Biochemist: The target is N-acetylglutamate synthase from Bacteroidota, possibly just one domain of it: MKINYHKKKFKAVDNSATGEVDQNTLFHYSQEGDVLWAVYQGSKIRLGTITGVVKEDGTLEFSYQHVNEHGEIKSGKCVSQPEILEDGRIKLHEQWQWDNDGSRGESILEEVKLSDN

The starting minibinder is: EEESVVIPMPPEDAGLIARALEEQYRSARHNPRLARVLRRLTRAFRRVVERGEDSFEYSYDED

Backbone model:
Amino acid sequence: MKINYHKKKFKAVDNSATGEVDQNTLFHYSQEGDVLWAVYQGSKIRLGTITGVVKEDGTLEFSYQHVNEHGEIKSGKCVSQPEILEDGRIKLHEQWQWDNDGSRGESILEEVKLSDN
Amino acid sequence: EEESVVIPMPPEDAGLIARALEEQYRSARHNPRLARVLRRLTRAFRRVVERGEDSFEYSYDED
């Protein structure tokens, strides 16, 4: 089964304490062939972007960069593994790492539908 | 489909993101498809800065 990320929205449902994304951050995913990109905003994130690739098994490998609430540009890399929920929504299990100091964390994102707002 | 996304932001934030995307573009030269998307996004965020706009808009139909 091929997972398609195009036009999907995600929100964080969990994140490591050292992460800046939380449940009020909304991600707008786009996909062009095997290229993933996204824009995210909300809560501590003034503006963020994702760019990377979609592997054949649906795994995402990407770079992220965002301006945080303090006006600082932060960046890192992430591997994100999809799980298809019983209702058909995508859950993403993510392992990320900050570029500046190499510190790592984990997050979980879930696909949101229009009615969640 | 004619879906579009409007992302509000001050031009300062767009400028910071464009700079970061340009750095990613240099690392992605060996992947032409990724590089093309990176270049397009970099240009789009720079346009927000150059025009003094307060949002980035894109359509999913543009690919």
């Amino acid at each position: 089964m091929k997972i398609n990320y195009h036009k999907k929205k995600f929100k964080a449902v969990d994140n490591s304490a050292t992460g800046e994304v939380d449940q009020n951050t909304l991600f707008h995913y786009s996909q062009e062939g095997d290229v993933l990109w996204a824009v995210y905003q909300g809560s501590k994130i003034r503006l963020g972007t994702i760019t990377g690739v979609v592997k054949e098994d649906g795994t995402l490998e990407f770079s992220y960069q965002h301006v945080n609430e303090h006006g600082e540009i932060k960046s890192g890399k992430c591997v994100s593994q999809p799980e298809i929920l019983e209702d058909g929504r995508i859950k993403l299990h993510e392992q990320w790492q900050w570029d500046n100091d190499g510190s790592r964390g984990e997050s979980i994102l879930e696909e949101v539908k229009l009615s969640d707002n | 489909e004619e879906e579009s996304v409007v992302i509000p932001m001050p031009p300062e934030d767009a400028g910071l993101i464009a700079r970061a995307l340009e750095e990613q573009y240099r690392s992605a030269r060996h992947n032409p498809r990724l590089a093309r998307v990176l270049r397009r996004l970099t240009r789009a965020f720079r346009r927000v800065v150059e025009r003094g706009e307060d949002s980035f808009e894109y359509s999913y139909d543009e690919d």

Structural biologist: All the structures and binding effects we discuss are computed predictions, not laboratory measurements.

Biochemist: True or false: I7F is predicted to cost the binder some binding.

Structural biologist: False; it gains predicted binding and becomes the incumbent. On the binder's first strand, I7 touches the target's V39 and Q41. Phenylalanine keeps both and also reaches H28 and L47, so the larger ring probably covers this patch more fully.

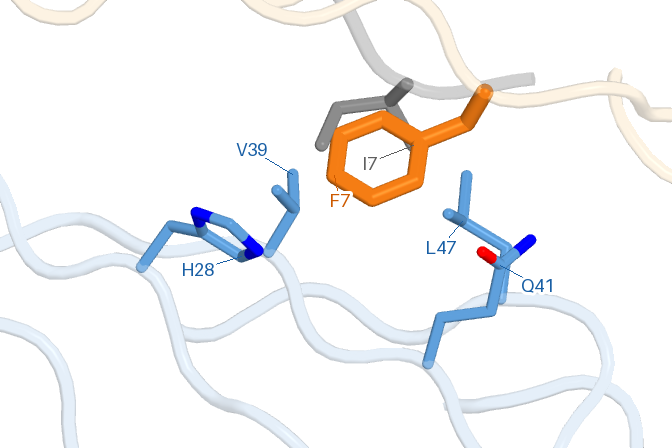
I7F beside target H28, V39, Q41 and L47, with the old side chain gray, the new one orange and target residues blue. Each close-up shows one of several predicted models, with close polar atoms joined by dashes; only those that persist from model to model count as bonds in the text.

Biochemist: What verdict would you give Q24T+V37F+F45T+D61H?

Structural biologist: Very unfavourable; predicted binding falls far below the incumbent's. In the binder's second helix, T45 abandons phenylalanine's contacts with target L47 and T49, while F37 trades target V35 for V39 and T49. Binder positions 24 and 61 lose hydrogen bonds to target T51 and H6, respectively. No single mutation can be blamed.

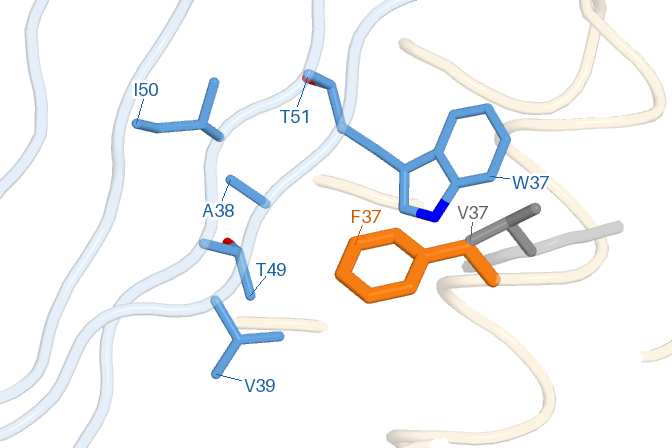
V37F, with the old binder laid onto the new pose, near target W37, V39, T49 and T51.

Biochemist: Would D61S alone disrupt binding?

Structural biologist: No, predicted binding looks undisturbed, and the incumbent stays. In the binder's tail, aspartate hydrogen-bonds to target H6, whereas serine only brushes target W37. That bond seems dispensable.

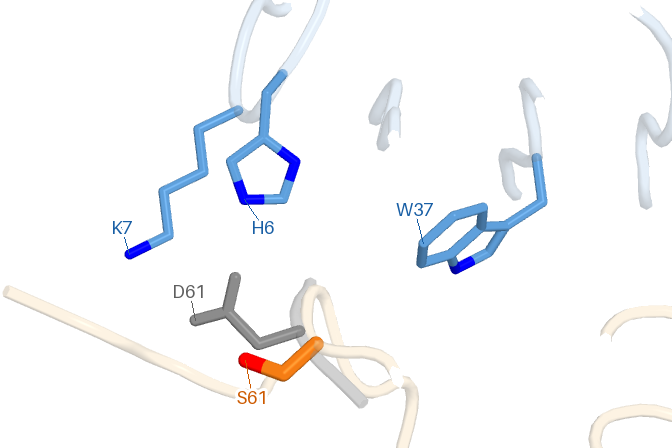
D61S with target H6, K7 and W37.

Biochemist: Tell me whether A44G leaves binding better or worse than the incumbent's.

Structural biologist: Neither; predicted binding looks about equal, so it is not kept. Neither alanine nor glycine makes a lasting target contact from this spot in the second helix. Glycine generally destabilizes helices, but no clear cost appears here.

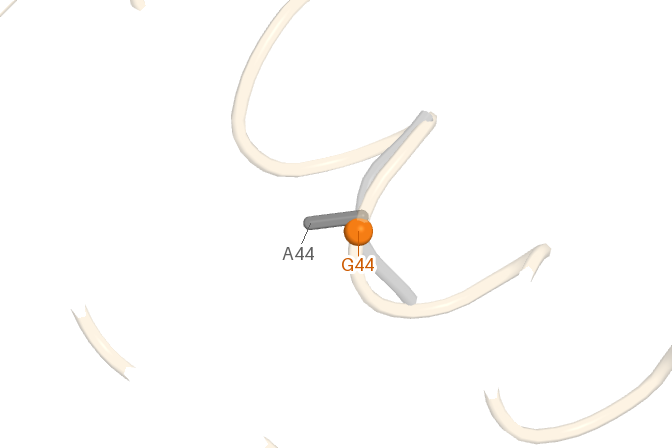
A44G, with no target residue close enough to draw.

Biochemist: True or false: V5E would weaken binding.

Structural biologist: False; predicted binding is retained, and the incumbent is unchanged. On the binder's first strand, valine only grazes target H28, and glutamate grazes H28 and K9. Such a peripheral position can apparently accept a charge.

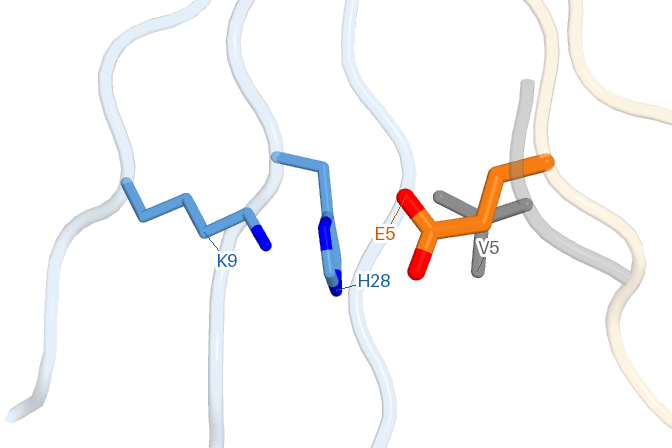
V5E beside target K9 and H28.

Biochemist: Your verdict on V5Q+M9V+Q24A+L38Q?

Structural biologist: Neutral; predicted binding is flat, and none is carried forward. The binder's Q5 remains peripheral, V9 preserves the contact with target L47, and Q38 stays against target T51, adding a hydrogen bond. A24 loses glutamine's hydrogen bonds to target T51 and Q65, so those are either dispensable or compensated for here.

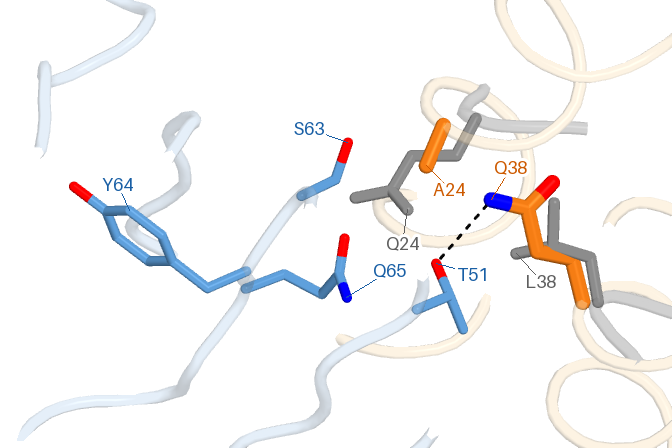
Q24A and L38Q with target T51, S63, Y64 and Q65.

Biochemist: Would E1A+L16F+L38V+F45N disrupt binding?

Structural biologist: Yes, predicted binding is badly disrupted, and the set is dropped. The binder's F16 still meets target V67 and I73, and its V38 still meets T51. But A1 loses a salt bridge to target K7, and N45 loses hold of target L47 and T49. Both sets replacing the binder's F45 with a small polar residue fare badly, which suggests that the ring matters, though neither isolates it.

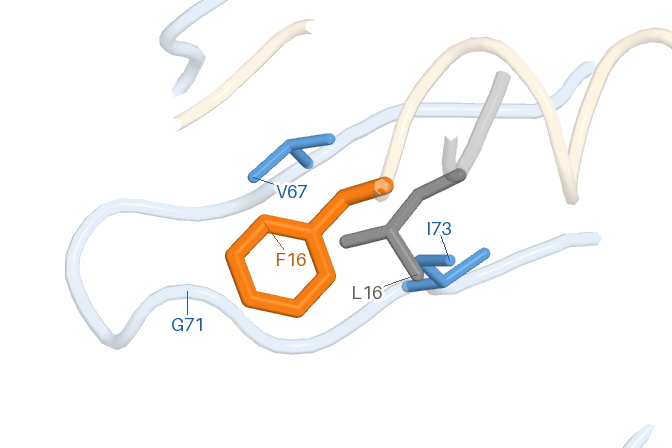
L16F near target V67, G71 and I73.

Biochemist: Does F7T+P8I+L41I+E62I bind better or worse than the incumbent?

Structural biologist: Worse, by prediction, so it is set aside. The binder's T7 keeps only target Q41, giving up H28, V39 and L47. Its I8 makes a backbone hydrogen bond to Q41, and its I41 stays against target W37. I62 also meets W37, replacing a glutamate that sits near the like-charged target E32. Losing the ring at 7 plausibly outweighs these gains, although the effects cannot be separated.

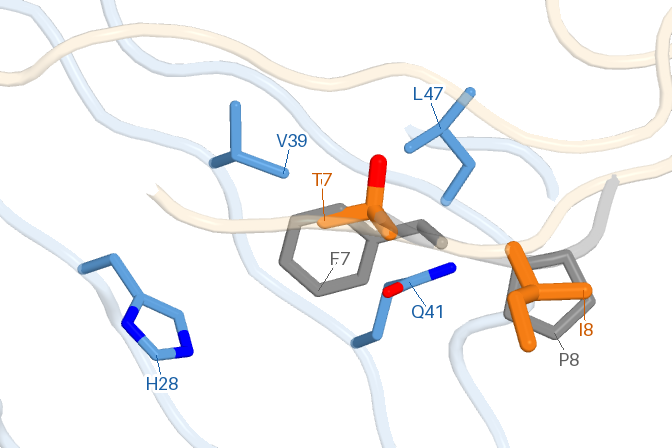
F7T and P8I with target H28, V39, Q41 and L47.

Biochemist: True or false: V5E+I17L+D61S+E62M would cost some binding.

Structural biologist: False; predicted binding improves, and this becomes the incumbent. In the binder's first helix, I17 touches target H66 and V67, while leucine also reaches L47, Q65 and I73. M62 rests against target W37 and removes a negative charge from beside target E32. V5E and D61S are each neutral alone, which points toward better fit at 17 or less repulsion at 62, without proving either.

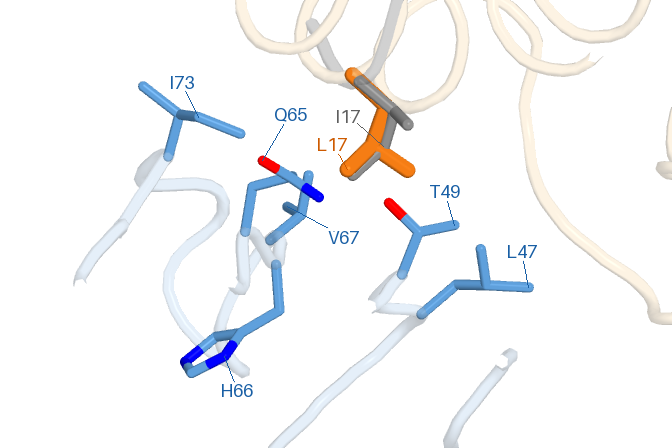
I17L among target L47, T49, Q65, H66, V67 and I73.

Biochemist: What verdict does F7N+A20N+Y58I+S61Y get?

Structural biologist: Very unfavourable; predicted binding drops sharply, and the incumbent stands. The binder's N7 merely skims target Q41, N20 loosens alanine's contact with target Q65 and I73, and Y61 finds no steady partner. On the second strand, I58 keeps only target V39 from tyrosine's broad network of contacts. Stripping both aromatic rings probably hurts, but the blame cannot be divided.

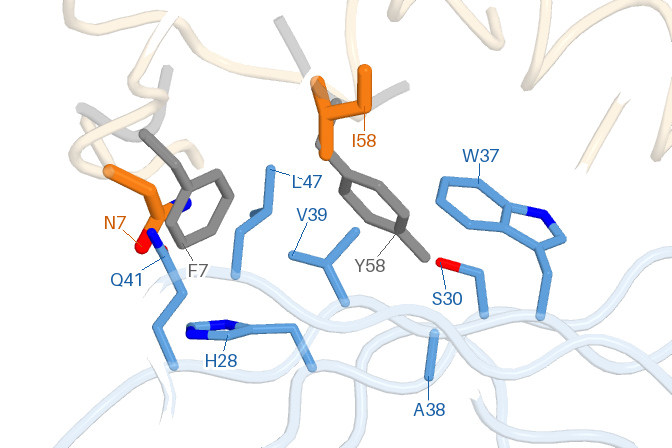
Y58I and F7N with target H28, S30, W37, V39, Q41 and L47.

Biochemist: Would Y58L by itself disrupt binding?

Structural biologist: Yes, predicted binding is weaker, so tyrosine stays. The binder's Y58 hydrogen-bonds to target S30 and the backbone of H28 and W37, while lying against W37, A38 and V39. Leucine retains only the V39 contact. Hydrophobicity alone seems insufficient, since leucine lacks both the ring's reach and the hydroxyl.

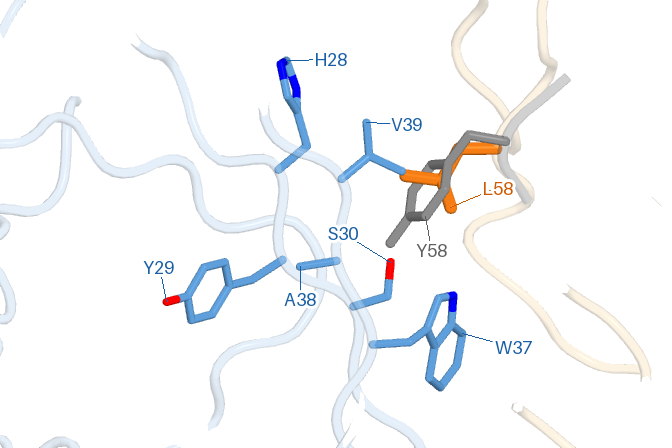
Y58L near target H28, S30, W37, A38 and V39.

Biochemist: Is L16I better or worse than the incumbent?

Structural biologist: Neither; predicted binding is about equal, and leucine remains. From the binder's first helix, both isomers touch target V67 and I73. This hydrophobic patch appears to tolerate either branching pattern.

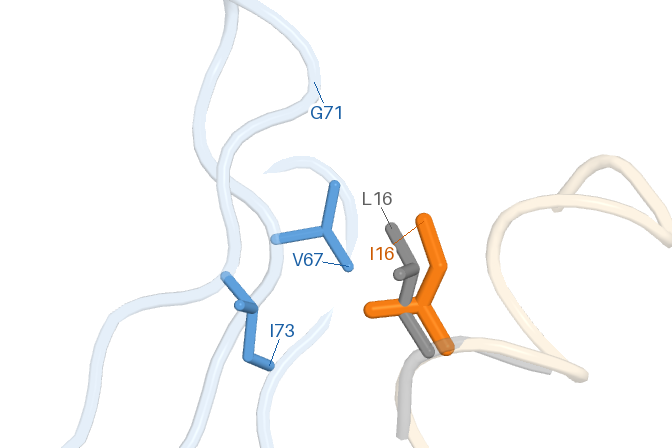
L16I near target V67, G71 and I73.

Biochemist: True or false: A20G would lose some binding.

Structural biologist: False; predicted binding holds, though the mutation is not adopted. The binder's alanine sits against target Q65 and I73, while glycine hardly reaches Q65. Nearby, binder L17 loses I73 but gains a backbone hydrogen bond to Q65, which may offset the missing methyl group.

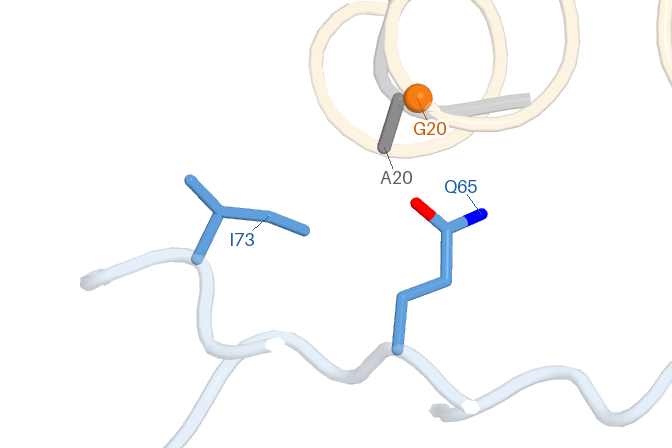
A20G beside target Q65 and I73.

Biochemist: How would you judge E5W+F7I+L17F+L41V?

Structural biologist: Very unfavourable; predicted binding goes far down, and the incumbent stays. The binder's W5 reaches target H28 and V39, but I7 now holds only L47. Binder F17 gains target G48 and T49 while losing I73, and V41 has no steady contact. The backbone hydrogen bond from binder P8 to target Q41 also disappears. The new rings may shift the fit, and reversing I7F probably contributes, but neither effect is isolated.

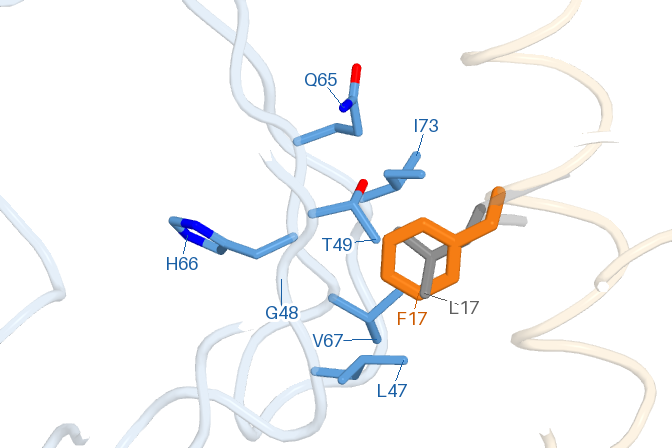
L17F with target L47, G48, T49, Q65, H66, V67 and I73.

Biochemist: Would L17M disrupt binding?

Structural biologist: No, predicted binding looks undisturbed, and leucine is kept. Methionine maintains contact with target Q65, H66 and V67, exchanging L47 and I73 for G48 and T49. A flexible hydrophobic chain seems able to fill this site differently at little cost.

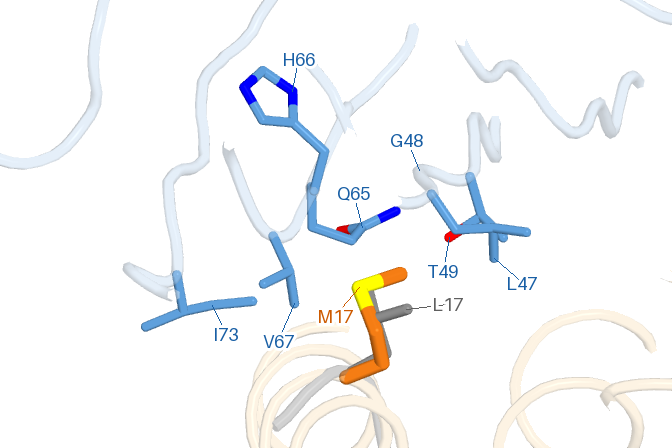
L17M among target L47, G48, T49, Q65, H66, V67 and I73.

Biochemist: Tell me whether L34Q leaves binding better or worse.

Structural biologist: Neither; predicted binding is about level, so the incumbent remains. In the binder's second helix, leucine lies against target T51 and G52, while glutamine shifts to V53. The position apparently need not be hydrophobic.

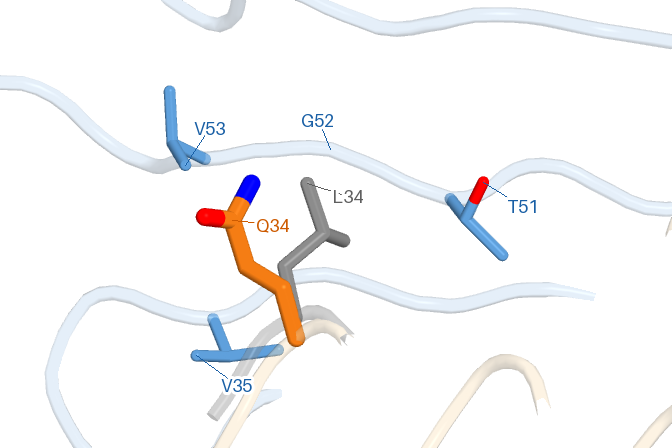
L34Q near target V35, T51, G52 and V53.

Biochemist: Which design comes out best overall?

Structural biologist: The one carrying V5E+I7F+I17L+D61S+E62M, predicted to bind far better than the start, with a confidently modelled interface: EEESEVFPMPPEDAGLLARALEEQYRSARHNPRLARVLRRLTRAFRRVVERGEDSFEYSYSMD

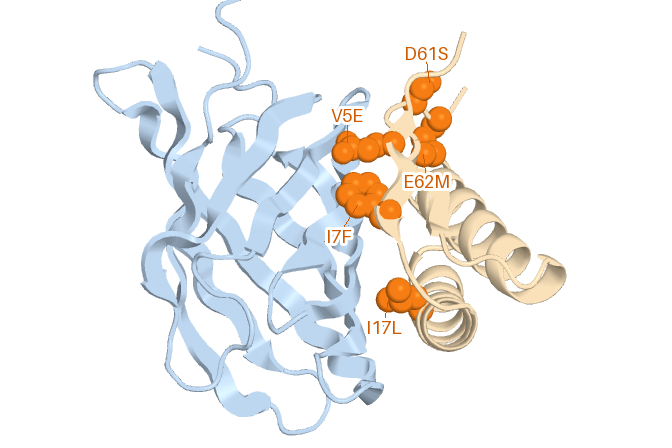
The whole final complex, with the target pale blue, the binder pale orange and side chains that differ from the start as orange spheres.

Biochemist: So what does this target want from a binder?

Structural biologist: The predictions most clearly favor two aromatic residues on the binder's strands: phenylalanine at 7, covering target H28, V39, Q41 and L47, and tyrosine at 58, combining hydrogen bonds with contact along target W37 to V39. On the helices, they favor leucine or methionine at 17, against target Q65 to V67, and leucine or isoleucine at 16, against target V67 and I73. Evidence from combined mutations also supports keeping the binder's F45 over target L47 and T49, and placing an uncharged, hydrophobic residue at 62 near target W37 and E32.

Binder positions 5, 20, 34, 44 and 61 each tolerate the single change tried. The predictions argue against trading the rings at 7 and 58 for smaller side chains and, less firmly, against small polar residues at 45 or an acidic side chain at 62 beside the target's E32.